Researcher: How does this 79-residue minibinder sit on its target, a DUF1311 domain-containing protein from a Betaproteobacteria bacterium?

Starting design: MDEEEFFEALEETYGSTDPEAKARRRFLLKMAAIKRIIHMLKFYIENLEENGDEDPEELKELKRALRRFEKIYKELEEE

Target: MITTRCWTARLMRALWPLALLGSTAVSANPPRPFIAQTVEQRERFCIEEQRFSEPWIHWASANRALCASQSQSAAEITACLQTVRQQLDALHLEHRAIYLSQMRSLQPDHPVMQGILNRLHGHKQVASLALEADLKPAELAALSRENCLRQR

A model of the two together, with the target as the first chain:
């Protein structure tokens, strides 16, 4: 990491608030980002996204519990979860390929295409975490929501 | 297809290499994917119209894409 890059980033942050004040008074809506530009639009989007993330969370949590109930040792649990992860990865790639196939008529950088792909990635991240960590469904839901709110 | 249908297809084909199970899973996932694309297009169009600073040509292209995916979805429902 170059010190000059860090210093430049800090300087840009100091100047950015002043430019942002002038820019936000003129321009409201970049047309490219999928995630909505206002706090209200982003929150509404992430509320609706919750129903798409919940099955991933429930599936991952159920398989983690199943692995624990069927295994006699930590090594057996780990092997069971690794098998579930391999299947999750394979099905995620299949699901992603179907989206890419259906969205082929859109440009690769289209905001809807990028938004869907980013959300699929977020769902897989939360499901993977649910398999790796002993987290409660409420904690996983909160992480999923925070992941959604951070998307551009 | 919603995410519940996706996970039902996943459970039906869990670990399966059966070609018929794979074909059914792919069809159900295709339906769900198109339905979600429609949902995302509607959401993006709605936000652009609420903000009131949309590019008319971009909005027109988005609405055309939406109509195209809605037509594809209807055709697949008839299969």
């Amino acid at each position: 990491m170059i010190t000059t890059r860090c210093w430049t980033a800090r300087l840009m942050r100091a100047l950015w608030p002043l430019a942002l004040l002038g820019s936000t008074a003129v321009s409201a809506n970049p047309p490219r980002p999928f995630i909505a530009q206002t706090v209200e639009q982003r929150e509404r989007f992430c509320i609706e996204e919750q129903r798409f993330s919940e099955p991933w969370i429930h599936w991952a949590s159920a398989n983690r519990a199943l692995c624990a109930s069927q295994s006699q040792s930590a090594a057996e649990i780990t092997a069971c979860l690794q098998t579930v992860r391999q299947q999750l990865d394979a099905l995620h790639l299949e699901h992603r390929a179907i989206y890419l196939s259906q969205m082929r008529s859109l440009q690769p950088d289209h905001p809807v295409m990028q938004g869907i792909l980013n959300r699929l990635h977020g769902h897989k991240q939360v499901a993977s975490l649910a398999l790796e960590a002993d987290l409660k469904p409420a904690e996983l839901a909160a992480l999923s929501r925070e992941n959604c709110l951070r998307q551009r | 297809m919603d995410e519940e249908e996706f996970f039902e297809a996943l459970e039906e084909t869990y670990g399966s290499t059966d070609p018929e199970a794979k074909a059914r899973r792919r069809f159900l996932l295709k339906m769900a994917a198109i339905k979600r694309i429609i949902h995302m297009l509607k959401f993006y169009i709605e936000n652009l119209e609420e903000n009131g600073d949309e590019d008319p040509e971009e909005l027109k292209e988005l609405k055309r894409a939406l109509r195209r995916f809605e037509k594809i979805y209807k055709e697949l429902e008839e299969e």

Modeller: The binder's second helix makes most of the contacts. Its Arg36 forms a salt bridge with target Glu49, while its Ile37 and Met40 cover target Phe45, Tyr99, Met103 and Ile116. The first helix lies against target Pro55, Trp56 and Trp59, and the third reaches target Gln102 and Ser105. All structures and effects on binding here are computed, reflecting a structure prediction model's judgement of the interface rather than measurement.

Researcher: What comes of tyrosine in place of binder Phe7 and lysine in place of Tyr14?

Modeller: Phe7 rests on target Pro55, Trp56 and Trp59, and Tyr14 on target Gln87. The pair is predicted to be harmless but is not kept. Tyr7 retains only Pro55, while Lys14 hydrogen-bonds to target Asn63, perhaps compensating.

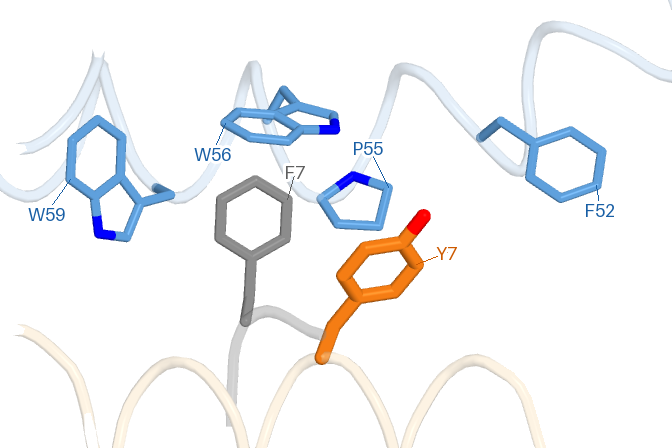
Tyrosine (orange) in place of Phe7 (gray), with target Pro55, Trp56 and Trp59 (blue). Here and below, any dashes link polar atoms that lie close in one sampled model; only those that persist from model to model count as bonds in the text.

Researcher: And leucine in place of Ala33, with isoleucine in place of Glu58?

Modeller: Ala33 touches target Tyr99; Glu58 has no steady partner. The modelled interface deteriorates. The binder sits differently, with Leu33 on target Trp56 and His95 and Ile58 on target His110. Leucine's branched shape may fit poorly beside Tyr99.

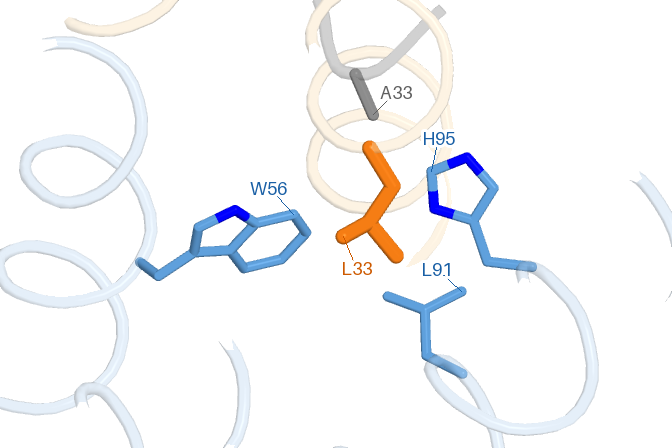
Leucine in place of Ala33 near target Trp56 and His95, with the old binder overlaid on the new pose.

Researcher: Glutamine in place of Glu3 and aspartate in place of Asn47?

Modeller: Glu3 touches target Phe52 and Pro55 and hydrogen-bonds to Trp56; Asn47 meets target Gln41. This round is a predicted loss. Gln3 bonds to the backbone of target Arg51, and Asp47 pairs with target Arg32. Binder Glu50 loses its salt bridge to target Arg44, so the exchange of partners may be unfavorable.

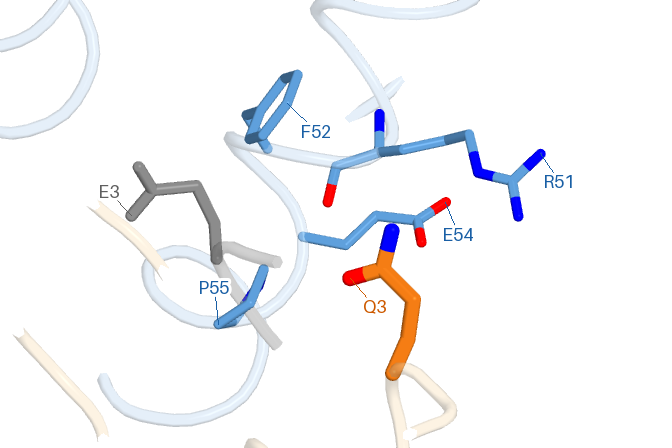
Glutamine in place of Glu3, overlaid near target Arg51, Phe52 and Pro55.

Researcher: What about that Glu3 swap with valine in place of Ile37?

Modeller: Glu3 starts as before, and Ile37 nestles against target Tyr99, Met103 and Ile116. The combination is predicted to be harmful. Gln3 keeps only Pro55 and Val37 only Tyr99, suggesting thinner packing at both sites.

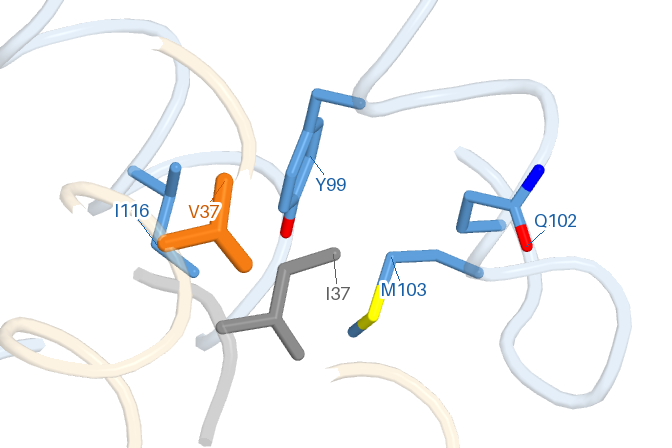
Valine in place of Ile37, with target Tyr99, Met103 and Ile116.

Researcher: Leucine in place of Glu11 and histidine in place of Ala65?

Modeller: Glu11 has no lasting contact, and Ala65 grazes target Leu106. The modelled interface improves, making this the best design so far. Leu11 reaches target Trp59 and His65 settles against Leu106. Either could help by covering nonpolar surface.

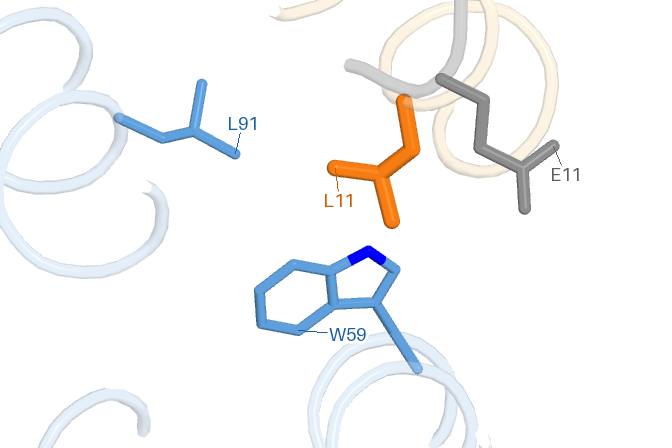
Leucine in place of Glu11, with target Trp59 and Leu91.

Researcher: From there, lysine in place of Arg36 and arginine in place of Asn47?

Modeller: Arg36 pairs with target Glu49 beside Phe52 and Tyr99; Asn47 touches target Gln41 and bonds to Ile35's backbone. By the model, this version is less likely to bind. Lys36 bonds to target His123 instead of Glu49, and Arg47 merely rests on Ile35 and Gln41. The lost polar links may be responsible.

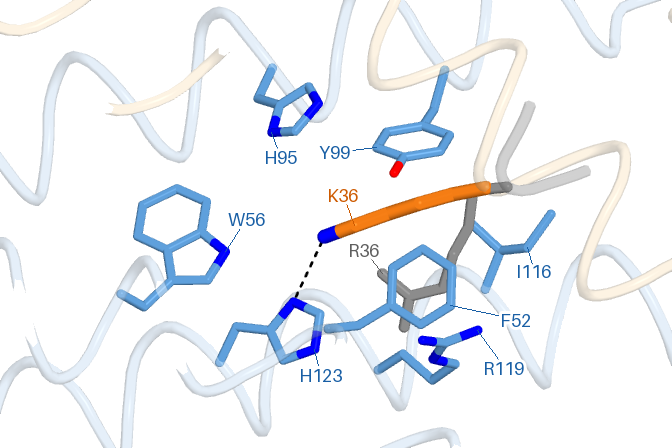
Lysine in place of Arg36, with target Phe52, Tyr99 and His123.

Researcher: Lysine in place of Glu4 and tryptophan in place of Arg36?

Modeller: Glu4 skims target Arg51, and Arg36 has its bridge to target Glu49. The swaps are predicted to be damaging. Lys4 finds no steady partner. Trp36 spreads over target Phe52, Tyr99, Ile116 and Arg119, which apparently cannot replace the bridge.

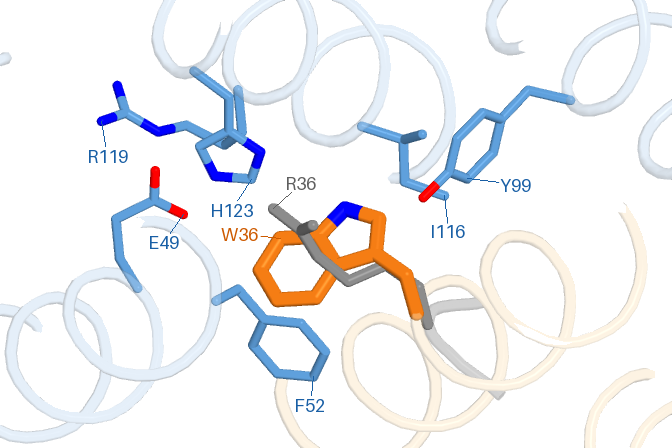
Tryptophan in place of Arg36, with target Glu49, Phe52 and Tyr99.

Researcher: Arginine in place of Phe7 and glutamine in place of Ile37?

Modeller: Phe7 leans on target Pro55, and Ile37 on target Tyr99, Met103 and Ile116. The predicted loss is large. Arg7 still meets Pro55, but Gln37 keeps only Met103. A polar amide probably suits that greasy patch poorly, though Arg7 may contribute.

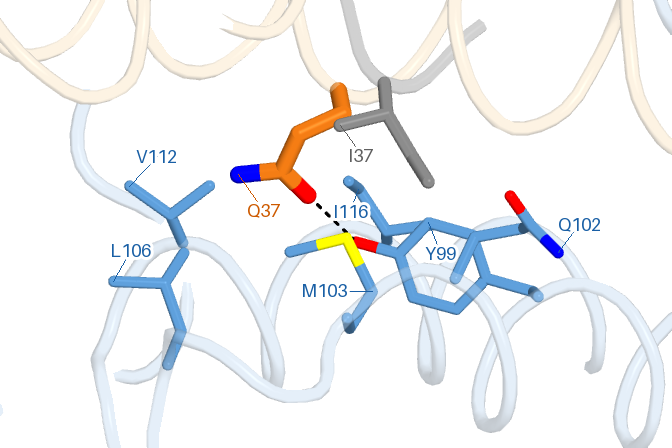
Glutamine in place of Ile37, with target Tyr99, Met103 and Ile116.

Researcher: Histidine in place of Arg36 and tyrosine in place of Met40?

Modeller: Arg36 bridges to target Glu49, and Met40 covers target Ile35, Phe45, Gly115 and Ile116. This is predicted to be advantageous, and both swaps carry forward. His36 hydrogen-bonds to target Glu49 and Tyr99 while touching Phe52; Tyr40 trades Ile35 for target Val112. Together the rings may combine snug packing with polar pairing.

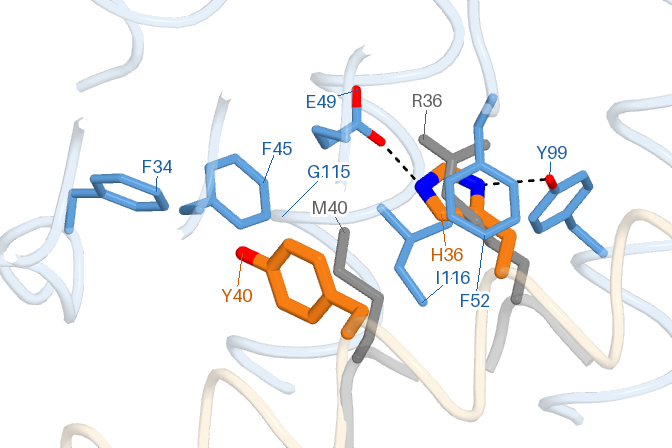
Histidine in place of Arg36 and tyrosine in place of Met40, with target Phe45, Glu49 and Tyr99.

Researcher: Then phenylalanine in place of His36 and leucine in place of Phe69?

Modeller: His36 has those hydrogen bonds, and Phe69 lies against target Gln102. The modelled interface deteriorates sharply. Leu69 hardly reaches Gln102. Phe36 packs widely, including against target Glu49, but cannot hydrogen-bond, plausibly leaving that charge covered without a partner.

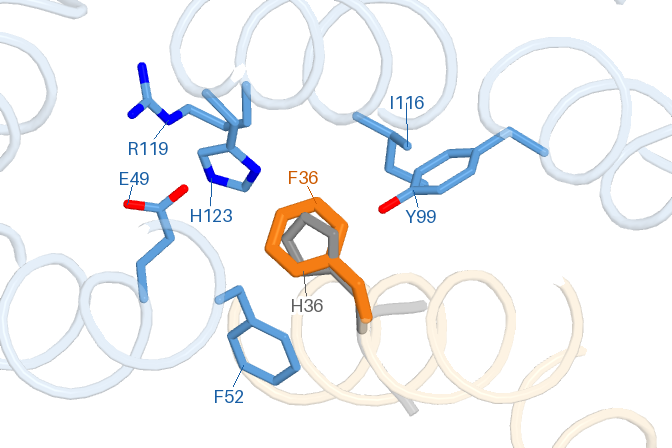
Phenylalanine in place of His36, with target Glu49, Phe52 and Tyr99.

Researcher: Glycine in place of Asn47 and asparagine in place of Glu50?

Modeller: Both old residues hydrogen-bond to target Gln41; Asn47 also touches target Ile35, and Glu50 pairs with target Arg44. A predicted gain makes this the best design so far. Gly47 brushes target Ala36 and Gln37, Asn50 bonds to Gln41 and Ala36's backbone, and binder Phe43's backbone bonds to Gln37. Smaller residues may let this target loop approach.

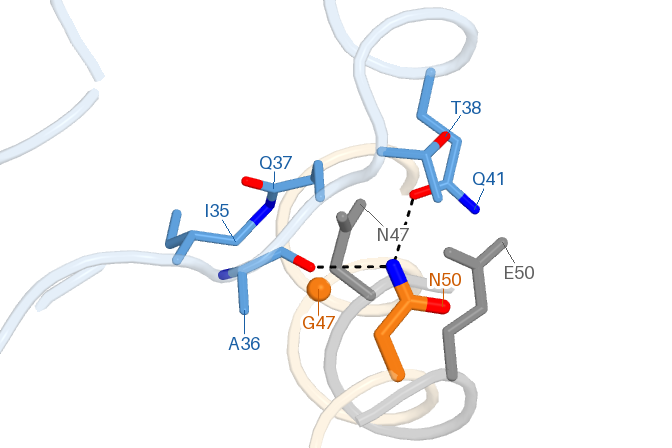
Glycine in place of Asn47 and asparagine in place of Glu50, overlaid near target Ala36, Gln37 and Gln41.

Researcher: Leucine in place of Phe7 and phenylalanine in place of Leu29?

Modeller: Phe7 now touches target Arg51, Phe52 and Pro55; Leu29 touches target Glu94, His95 and Ile98. The round is predicted to be harmful. Phe29 adds target Leu91, but Leu7 moves to target His58 and Trp59. Binder Leu11 and Tyr14 lose Pro55, suggesting a displaced first helix.

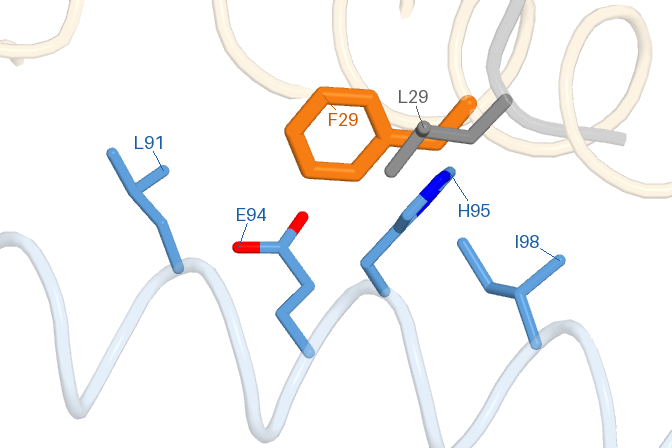
Phenylalanine in place of Leu29, with target Leu91, Glu94, His95 and Ile98.

Researcher: Glycine in place of Ala32 and glutamine in place of Ile72?

Modeller: Ala32 grazes target Phe52 and Tyr99; Ile72 has no stable target contact. Binding becomes less likely, by the model. Gly32 grazes the same residues, and Gln72 bonds to target Gln102. Either swap might loosen the binder's fold, and its Phe7 slips off target Arg51 and Phe52.

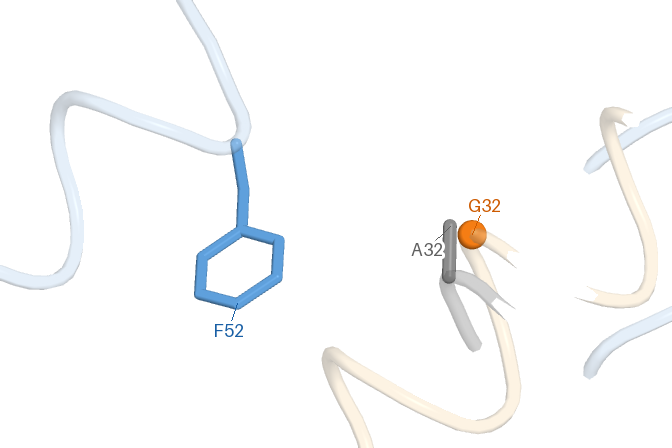
Glycine in place of Ala32, with target Phe52.

Researcher: Phenylalanine in place of Leu29 again, now with lysine in place of Arg68?

Modeller: Leu29 sits as before, and Arg68 hydrogen-bonds to target Ser105. The result is a predicted loss. Phe29 adds target Trp56 and Leu91, while Lys68 drops the bond. In both Phe29 rounds, binder Tyr14 loses its bond to target His95, hinting at crowding.

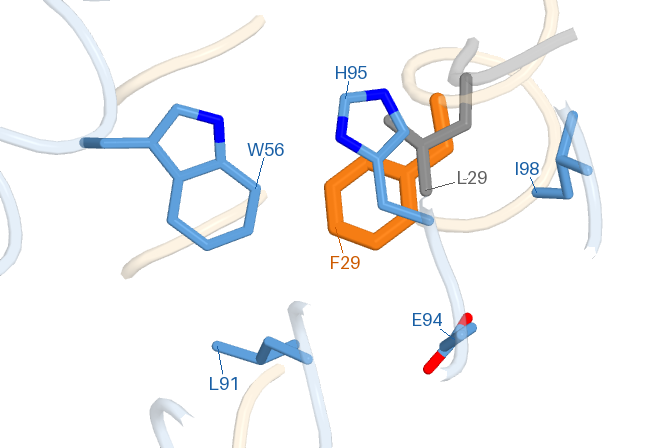
Phenylalanine in place of Leu29, with target Trp56, Leu91 and His95.

Researcher: Valine in place of Phe7 and tyrosine in place of Arg25?

Modeller: Phe7 covers target Arg51, Phe52 and Pro55, and Arg25 forms a salt bridge with target Glu94. These are predicted to be damaging together. Val7 meets target Pro55 and His58. Tyr25 touches Glu94 and bonds to target His95, which binder Tyr14 no longer does. Losing the bridge or Phe7's ring could explain it.

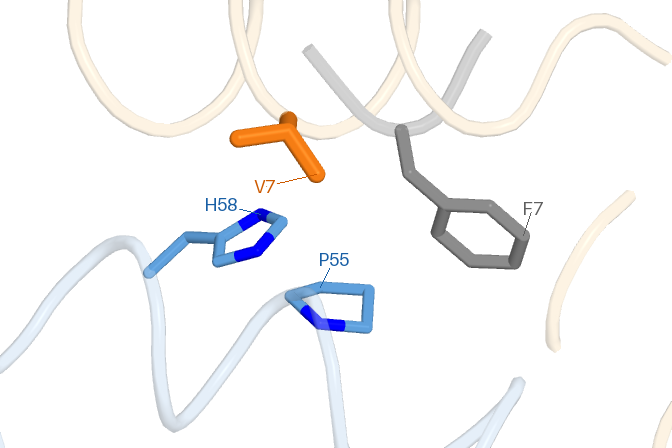
Valine in place of Phe7, overlaid near target Pro55 and His58.

Researcher: Methionine in place of Glu4 and arginine in place of Tyr14?

Modeller: Glu4 skims target Arg51. Tyr14 lies among target Pro55, Trp59, Leu91 and His95, hydrogen-bonding to Trp59 and His95. The modelled interface deteriorates. Met4 holds nothing steadily and Arg14 only brushes target Gln87, so vacating the tyrosine's site is the likelier cause.

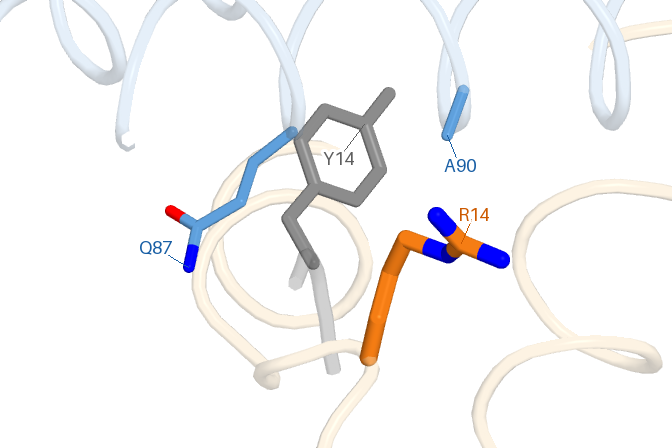
Arginine in place of Tyr14, overlaid near target Gln87 and Ala90.

Researcher: Glutamine in place of Ala33 and isoleucine in place of Leu41?

Modeller: Ala33 touches target Tyr99, and Leu41 target Val112. The pair is predicted to be tolerated, leaving the best design so far unchanged. Ile41 keeps Val112, and Gln33 adds hydrogen bonds, including to target Gln102. Losses elsewhere, such as binder Phe43's bond to target Gln37, may offset them.

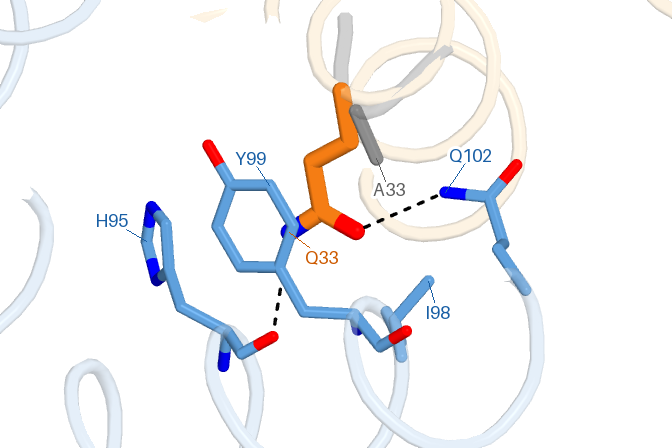
Glutamine in place of Ala33, with target His95, Tyr99 and Gln102.

Researcher: Glutamine in place of His36 and valine in place of Ile37?

Modeller: His36 bonds to target Glu49 and Tyr99, and Ile37 contacts target Met103 and Ile116. The model makes this version less likely to bind. Those interactions all survive, so the contacts offer little explanation.

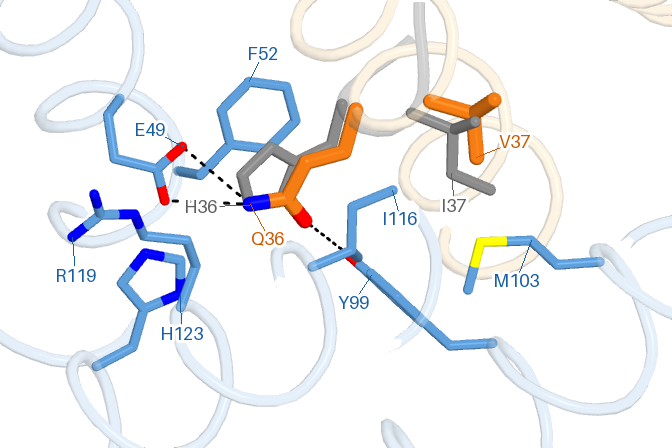
Glutamine in place of His36 and valine in place of Ile37, with target Glu49, Tyr99 and Met103.

Researcher: Methionine in place of Tyr14 and phenylalanine in place of Ala32?

Modeller: Tyr14 bonds to target Trp59 and His95, while Ala32 lightly meets target Phe52 and Tyr99. This is predicted to be harmful. Met14 touches target Trp56, Trp59 and Leu91, and Phe32 target Phe52, Pro55 and His95. That packing may not repay the lost hydrogen bonds.

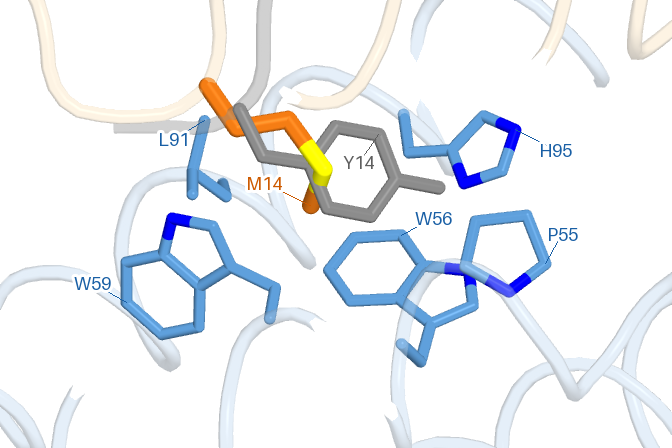
Methionine in place of Tyr14, with target Trp56, Trp59, Leu91 and His95.

Researcher: Which design is best overall?

Modeller: The one carrying Leu11, His36, Tyr40, Gly47, Asn50 and His65. By the model, it is far more likely to bind than the start, and its interface is confidently predicted.

Final design: MDEEEFFEALLETYGSTDPEAKARRRFLLKMAAIKHIIHYLKFYIEGLENNGDEDPEELKELKRHLRRFEKIYKELEEE

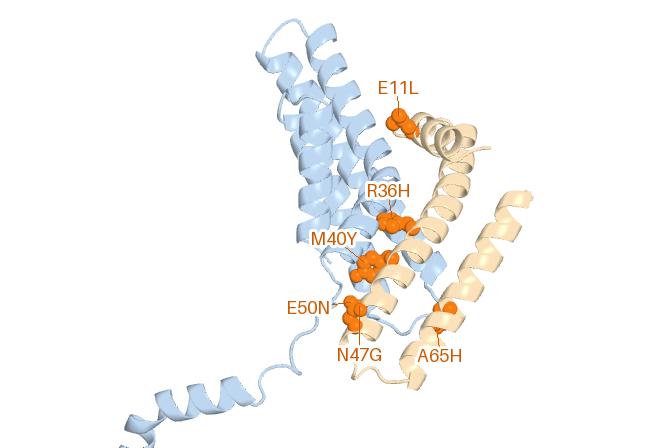
The final complex, with the target pale blue, the binder pale orange and changed side chains as orange spheres.

Researcher: What does this target want from a binder?

Modeller: The swaps came in pairs, so individual preferences are inferred. On the binder's second helix, the predictions favor a compact, hydrogen-bonding histidine at 36 facing target Glu49 and Tyr99, isoleucine at 37 against target Met103 and Ile116, and tyrosine at 40 over target Phe45. They favor glycine at 47 and asparagine at 50 beside the target loop. On the flanks, they favor Leu11 on target Trp59, Tyr14 bonded to target His95, and His65 on target Leu106.

They disfavor losing position 36's polar link to target Glu49, shortening Ile37 or making it polar, and adding bulky rings at 29 or 32. Extra contacts tend to bring no predicted gain when established hydrogen bonds are lost without replacement.